Researcher: This site on the peroxisomal coenzyme A diphosphatase NUDT7 mixes aromatic and aliphatic side chains with lysines and exposed backbone. A nanobody has to cover the greasy parts without leaving polar groups buried and unpaired.

The target sequence is: MEDYEKDKQFLDMSFKPYLVNEKKTNLVNLKKVNASKAASILILLQYKDGDWHVLLTVRSVHLRRHPGEVAFPGGMVDKEDLNDPVKTALREGIEEIGLEINKIDIIGQLPWVRTRYNIIIHPIIGIIKENLILRLNKDEVSQYFTCPLSIFLKNDIYTTFNFNNFQFHSFQYKEYNIYGITAWILIKIAMIIYNKKPQFNLIKF

The starting nanobody is: EVQLVESGGGLVQAGGSLRLSCVASGIDFGLSFLAWYRQPPGNERDWVATIDGDDTRYADSVKGRFTVSRDNAKNTLYLQMNSLEPEDTATYYCWDWYSFIWGQGTLVTVSS

Co-folded model of the target and the binder:
Amino acid sequence: MEDYEKDKQFLDMSFKPYLVNEKKTNLVNLKKVNASKAASILILLQYKDGDWHVLLTVRSVHLRRHPGEVAFPGGMVDKEDLNDPVKTALREGIEEIGLEINKIDIIGQLPWVRTRYNIIIHPIIGIIKENLILRLNKDEVSQYFTCPLSIFLKNDIYTTFNFNNFQFHSFQYKEYNIYGITAWILIKIAMIIYNKKPQFNLIKF
Amino acid sequence: EVQLVESGGGLVQAGGSLRLSCVASGIDFGLSFLAWYRQPPGNERDWVATIDGDDTRYADSVKGRFTVSRDNAKNTLYLQMNSLEPEDTATYYCWDWYSFIWGQGTLVTVSS
């Protein structure tokens, strides 16, 4: 209990400079930013074993988009979300991994980012306050795991690759290859939490 | 290519004012999420202020004294610094969320 409050206070202070105004956590206007669709992701953090850890999923191989890829819980905006990116992130977390929302706290919403498919992502930062018992929707998620956040600043499992004239960050963590927009977001989160530059050069889009 | 260039730093007496500028290129300035940071001599970089559209937010140490603003037509971010104190001495940097790029910095020295 006391350790959790210290952990949450640390995240609150670490993300404070970057949080979107609470009164303006609505979806970005897609026409104004010339984007096709919007999604939310849920970045769940927990301090354990001497380091911050992030919860990640492996997408089902049966999905149309990014089959088998490592990703955050999340998905496309739906009408029932009432233009609230936090509702999108929580709904997708419940649907994909059976998330018990009373066992997490929301730190806030980070500014949106754009994928190479011109999809806008609203990142939602949360902290796990009680160990989660997850129930995977096997149609959407084949696995989940946690990994130390610090690895996203180190070069020992880091590489880059090129695909269709784009260069991507890539990390090989155990059997998981974490790359692309997921890796790029994880690098940002790690830089914020540890207040450090990565041991590699950031890729420009 | 994204570039951020700070200017307007200098030497000022305590109680004085300065206005810093940051000219941005290679970003969609009207949609940007921008911040000012400062690095006091021998210390780590500290957050100063953030601007996101019309929304502004400030560190407690500068609230009421500093104002962040922007001119979209000139692709320029501003930091108006009033009632300066010796503790405000630092190199000031502007910063862009989307590119995660920093400027080169501009030195502000506040004499007692």

Modeller: All the structures here are computed, as is every verdict on whether a mutation strengthens, weakens or maintains binding; none is measured.

Researcher: What happens with the binder mutations F33M in CDR1 and T50W in CDR2?

Modeller: Predicted affinity falls sharply. In the starting design, F33 rests on target Y18 and P111, and T50 hydrogen-bonds to the backbone of target P17. The candidate cannot be placed reliably, so its contacts offer no explanation.

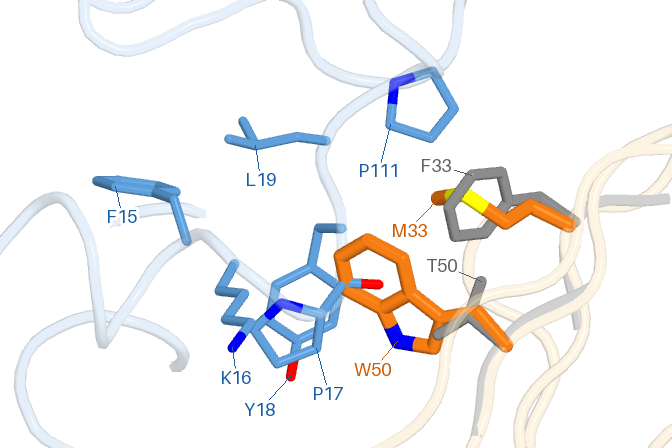
F33M and T50W overlaid on the earlier pose near target P17, Y18 and P111, with old side chains gray, new ones orange and target residues blue. Only one of the repeated predictions is pictured each time, with dashes for its possible hydrogen bonds; a bond that most other predictions lack is treated as absent in the text.

Researcher: And W97F with F100W, both in CDR3?

Modeller: This candidate scores above the start and becomes the best design so far. F97 keeps target Y18 and P111 but gives up L110, K188 and I192. W100 retains the phenylalanine's contacts with target K188, M191 and I192 and adds Y18 and L202. The larger ring may be better placed at 100, though neither mutation is isolated.

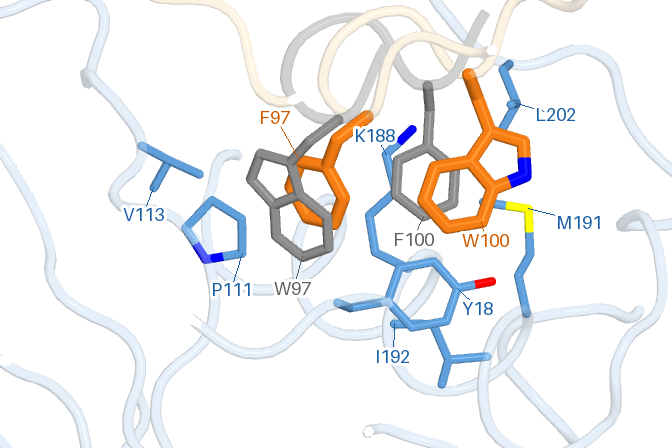
W97F and F100W beside target Y18, P111, M191 and L202.

Researcher: Building on that, what about G53F in CDR2 and Y98R in CDR3?

Modeller: It scores below the best design so far. Position 53 finds no lasting partner either way. R98 keeps the tyrosine's hydrogen bond to target W112's backbone and adds a bond from its own backbone to target K188. However, binder W100 loses target Y18, which may outweigh the gains.

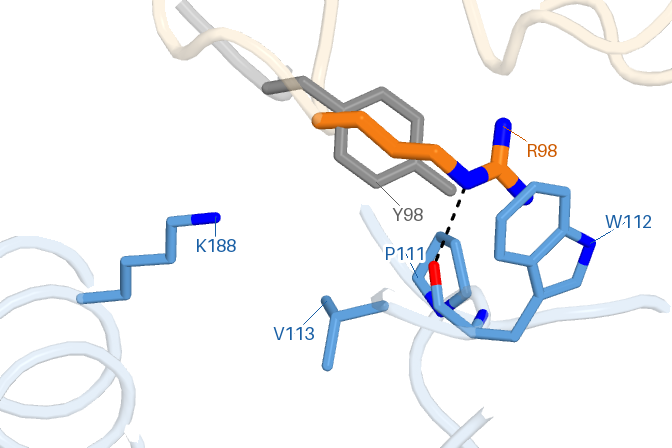
Y98R with target W112 and K188.

Researcher: How does F33H fare with D52N in CDR2?

Modeller: Predicted affinity drops steeply. H33 keeps target P111 but loses Y18, suggesting that a smaller, more polar ring covers this patch poorly. Position 52 only grazes the target before and after, and binder R57 loses its hydrogen bond to target K16's backbone.

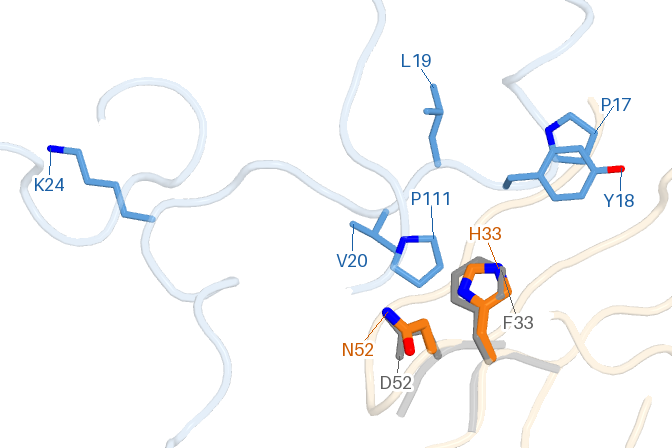
F33H and D52N near target Y18, V20 and P111.

Researcher: What about D55S in CDR2 with W100F?

Modeller: The pair scores far below the best design so far. Serine gives up D55's salt bridge to target K24 and only brushes N21. F100 holds target K188, M191 and L202 but no longer reaches Y18 or I192. Either loss could matter.

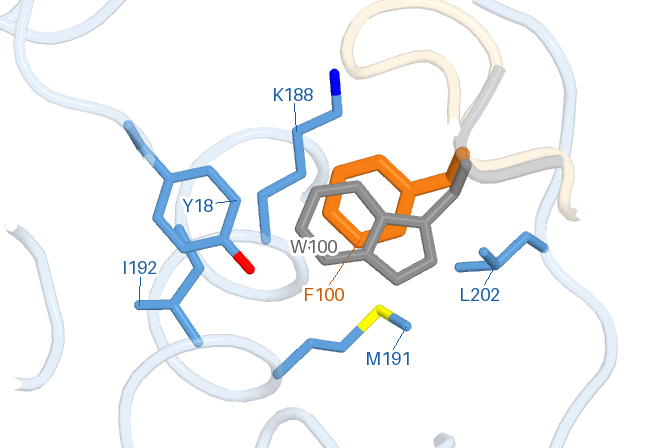
W100F among target Y18, M191, I192 and L202.

Researcher: And D55Y with R57Q, both in CDR2?

Modeller: There is a large fall in predicted affinity. The binder shifts, with position 55 leaving target N21 and K24 for K32 and V33, and position 57 hydrogen-bonding to target W112 instead of K16. The new contacts apparently do not compensate.

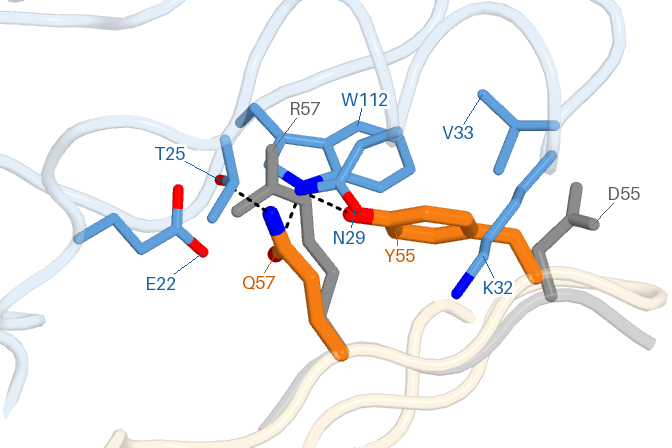
D55Y and R57Q near target K32, V33 and W112, with the old binder overlaid on the new pose.

Researcher: What do L31R and F33Y in CDR1 do alongside F97I?

Modeller: They score far below the best design so far. The binder docks differently: positions 33 and 97 abandon target Y18 and P111, Y33 for target R114 and I97 for target W112 and V113. Where leucine touched target V33, R31 bonds through its backbone to target K204, bringing like charges together, probably at a cost.

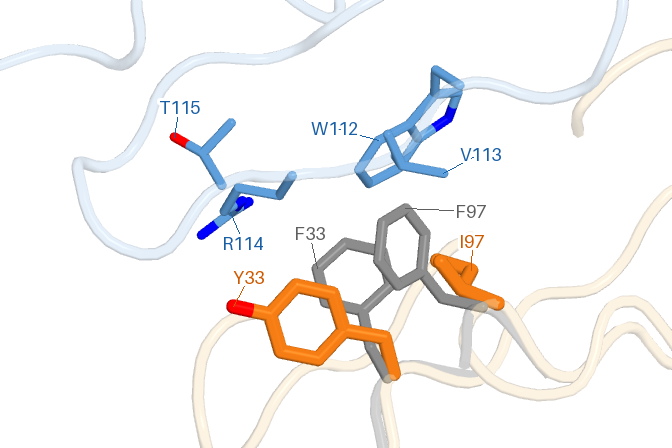
F33Y and F97I near target W112, V113 and R114, with the old binder overlaid on the new pose.

Researcher: How about D55Y, F97Y and W100I?

Modeller: Predicted affinity falls a long way. Y97 preserves the phenylalanine's contacts and adds target K188, but Y55 cannot form the salt bridge to target K24. I100 gains target W184 while losing Y18 and I192, so a compact aliphatic chain seems a poor substitute for the broad indole.

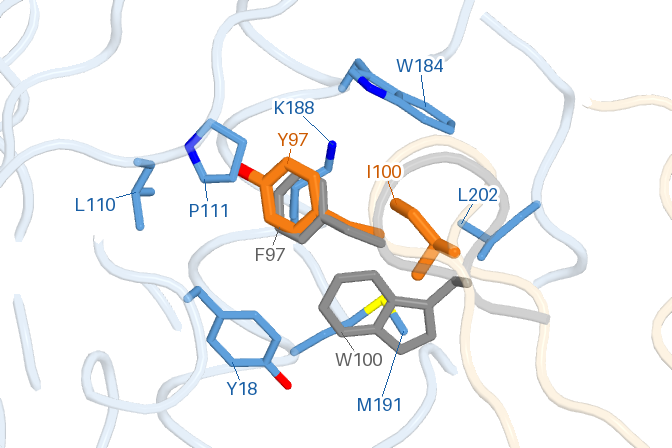
W100I and F97Y with target Y18, P111, W184 and K188.

Researcher: And F33A and D55S with S99D in CDR3?

Modeller: This candidate lands far below the best design so far. It adopts another pose, in which D99 forms a salt bridge to target K204 where serine had no steady partner. But A33 loses target Y18 and P111, merely skimming W112, and S55 disengages. Those losses plausibly dominate.

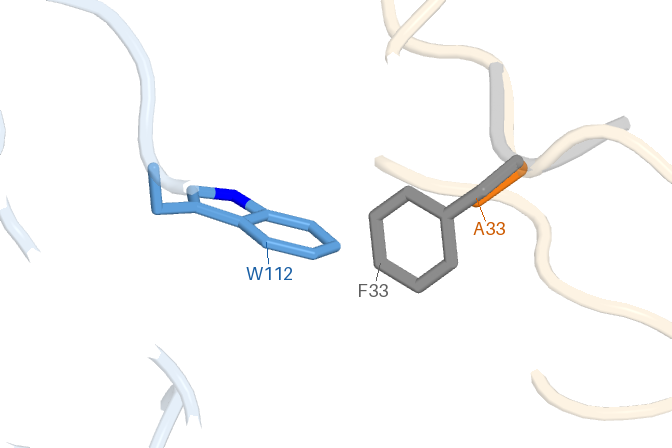
F33A near target W112, with the old binder overlaid on the new pose.

Researcher: What follows from D52E and Y58M in CDR2, plus Y98V?

Modeller: A steep fall in predicted affinity. In a shifted pose, E52 forms a salt bridge to target R114, while position 58 stays unengaged. V98 trades the bond to target W112 for a backbone bond to K188. Binder F33 also loses target Y18, and binder W100 loses target M191, so disturbed hydrophobic packing may be responsible.

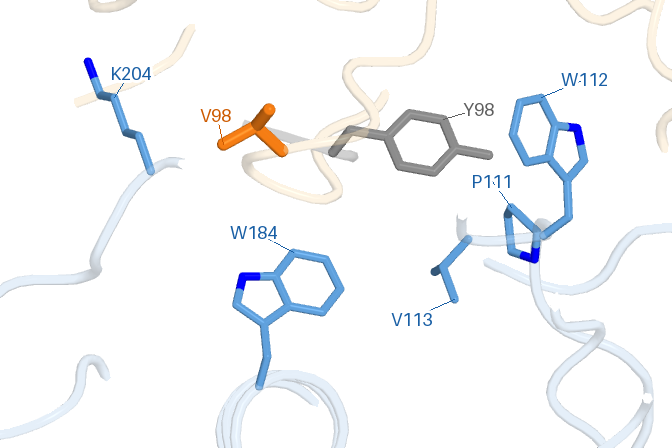
Y98V near target W112, V113 and W184.

Researcher: What if D52E comes with W100F?

Modeller: That scores far below the best design so far. Like the aspartate, E52 hardly meets the target, while F100 again loses target Y18 and I192. This points toward the smaller ring, without excluding an effect of the glutamate.

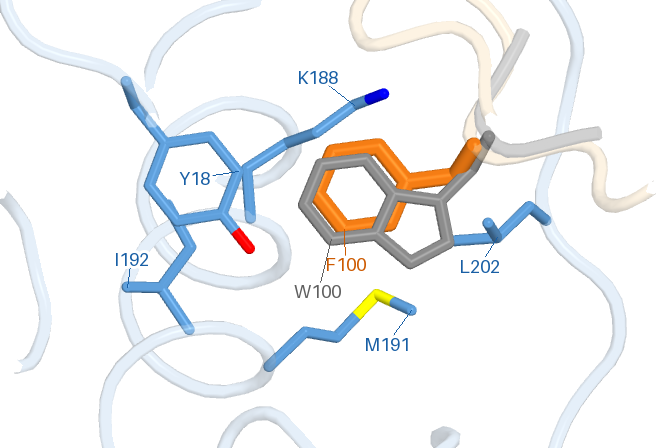
W100F beside target Y18, K188 and I192.

Researcher: And L31Y, F33V and D52S?

Modeller: Predicted affinity falls. Y31 keeps target V33, adds W112 and hydrogen-bonds to K32's backbone, while S52 loses the aspartate's faint contacts. The binder's new valine reaches target P111 but not Y18, a loss that may cancel the tyrosine's gains.

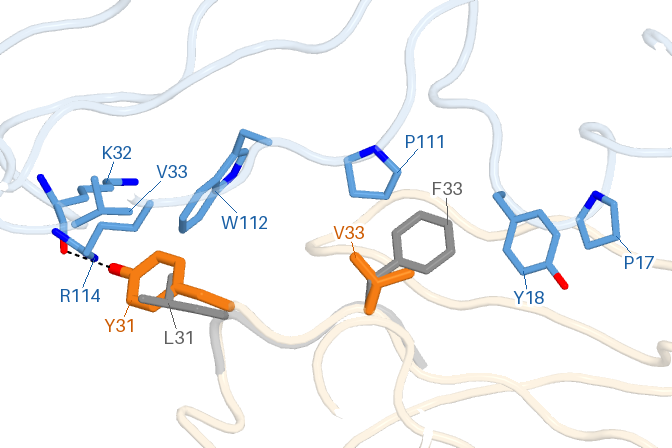
L31Y and F33V with target Y18, K32, V33 and P111.

Researcher: How do G53S, Y58D and Y98W compare?

Modeller: They score below the best design so far. Positions 53 and 58 remain unengaged. W98 keeps the bond to target W112 and spreads across P111, V113, P123, W184, I185 and K188. These richer contacts do not explain the fall.

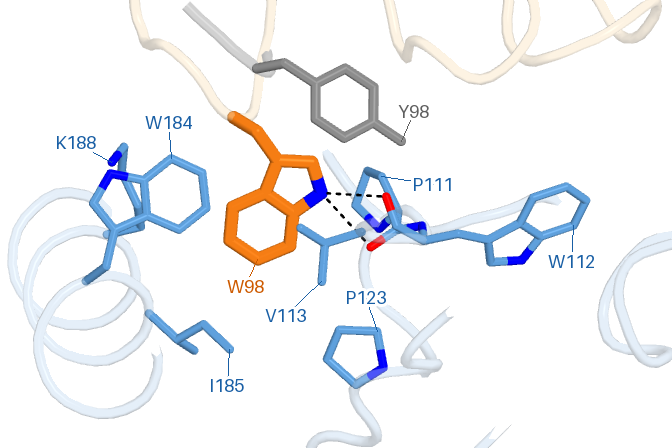
Y98W among target P111, V113, W184 and I185.

Researcher: What about R57S with S99D?

Modeller: Predicted affinity rises, and both mutations are carried forward. S57 gives up the arginine's bond to target K16, and D99 only skirts target K188 and K204, so direct contacts explain little. Removing a positive charge and adding a negative one may suit this lysine-rich surface.

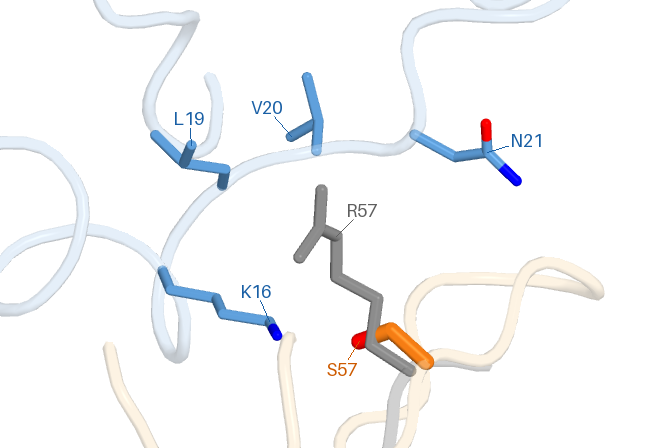
R57S near target K16, L19 and N21.

Researcher: From there, what do D52Q, D55S and Y98H do?

Modeller: The candidate scores above its parent and becomes the best design so far. Where aspartate grazed target V20, Q52 lies against target P111 and W112, hydrogen-bonding to the latter's backbone and side chain. Its amide can both donate and accept, which may suit that spot. S55 turns simple contact with target N21 into a hydrogen bond to its backbone. H98 keeps the bond to target W112, exchanges P111 for V113 and W184, and bonds through its backbone to K188. Elsewhere, binder D28 gains a salt bridge to target R114, while binder T50 releases target P17. No single mutation can take the credit.

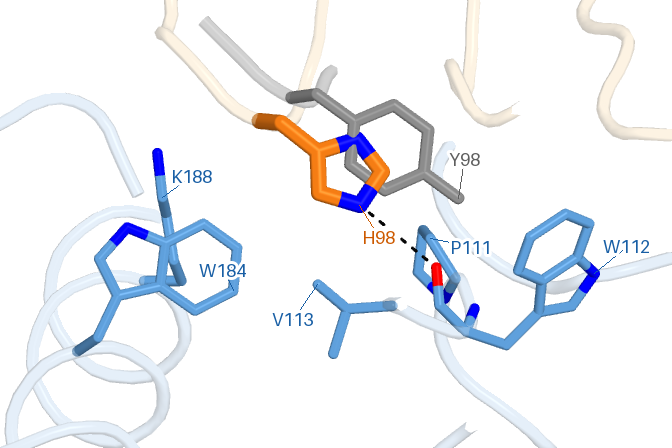
Y98H with target W112, V113, W184 and K188.

Researcher: And S55K, S57D and D99N on that design?

Modeller: Predicted affinity falls heavily. K55 loses the bond to target N21, and D57 loses the serine's light touch on target L19 and N21. N99 hydrogen-bonds to target F205's backbone but removes a negative charge near target K188 and K204, which may hurt. Binder F97 also loses its backbone bond to target K188.

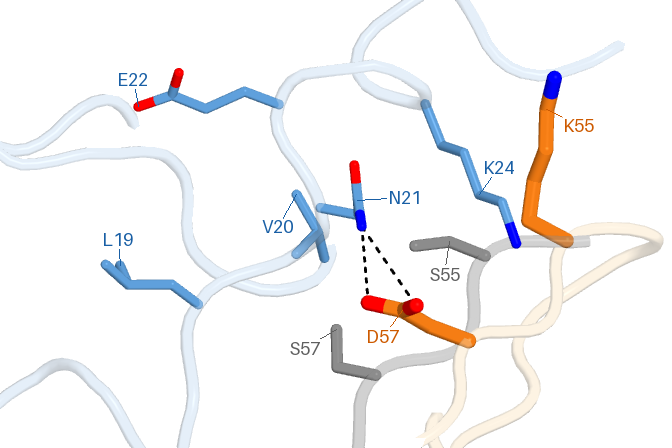
S55K and S57D near target L19, N21 and K24.

Researcher: Which design comes out best overall?

Modeller: The one carrying D52Q, D55S, R57S, W97F, Y98H, S99D and F100W. It scores far above the start, and its interface is predicted with confidence.

Its sequence is: EVQLVESGGGLVQAGGSLRLSCVASGIDFGLSFLAWYRQPPGNERDWVATIQGDSTSYADSVKGRFTVSRDNAKNTLYLQMNSLEPEDTATYYCWDFHDWIWGQGTLVTVSS

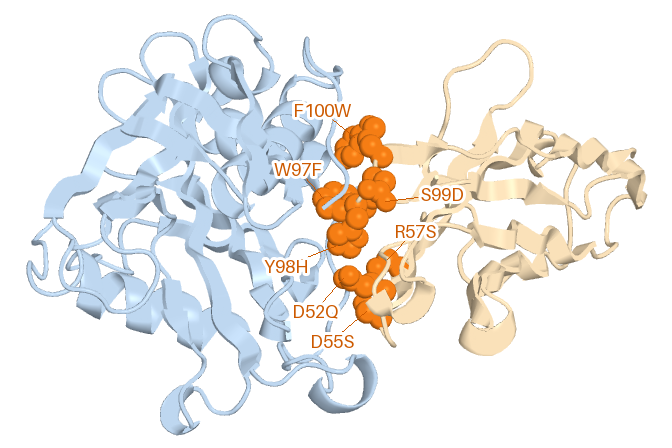
The whole final complex, with the target pale blue, the binder pale orange and side chains that differ from the start as orange spheres.

Researcher: So what does this target want from a binder?

Modeller: The predictions favor an aromatic cluster around target Y18, formed by binder F33, W95, F97 and W100. The phenylalanines also cover target P111, and W100 extends to target K188, M191 and L202. Binder L31 and framework W47 add further hydrophobic contact.

Around that core, they favor hydrogen-bonding side chains: glutamine at 52 and histidine at 98 for target W112, and serine at 55 for target N21. Serine at 57 and aspartate at 99 are favored together, while binder D28 and D54 pair with target R114 and K32, respectively. These preferences depend on context, since D55S and S99D also appear in losing candidates.

The predictions argue against replacing F33, shrinking W100, or accepting extra peripheral contacts at the expense of target Y18. Because the mutations always come in groups, each of these lessons remains an inference.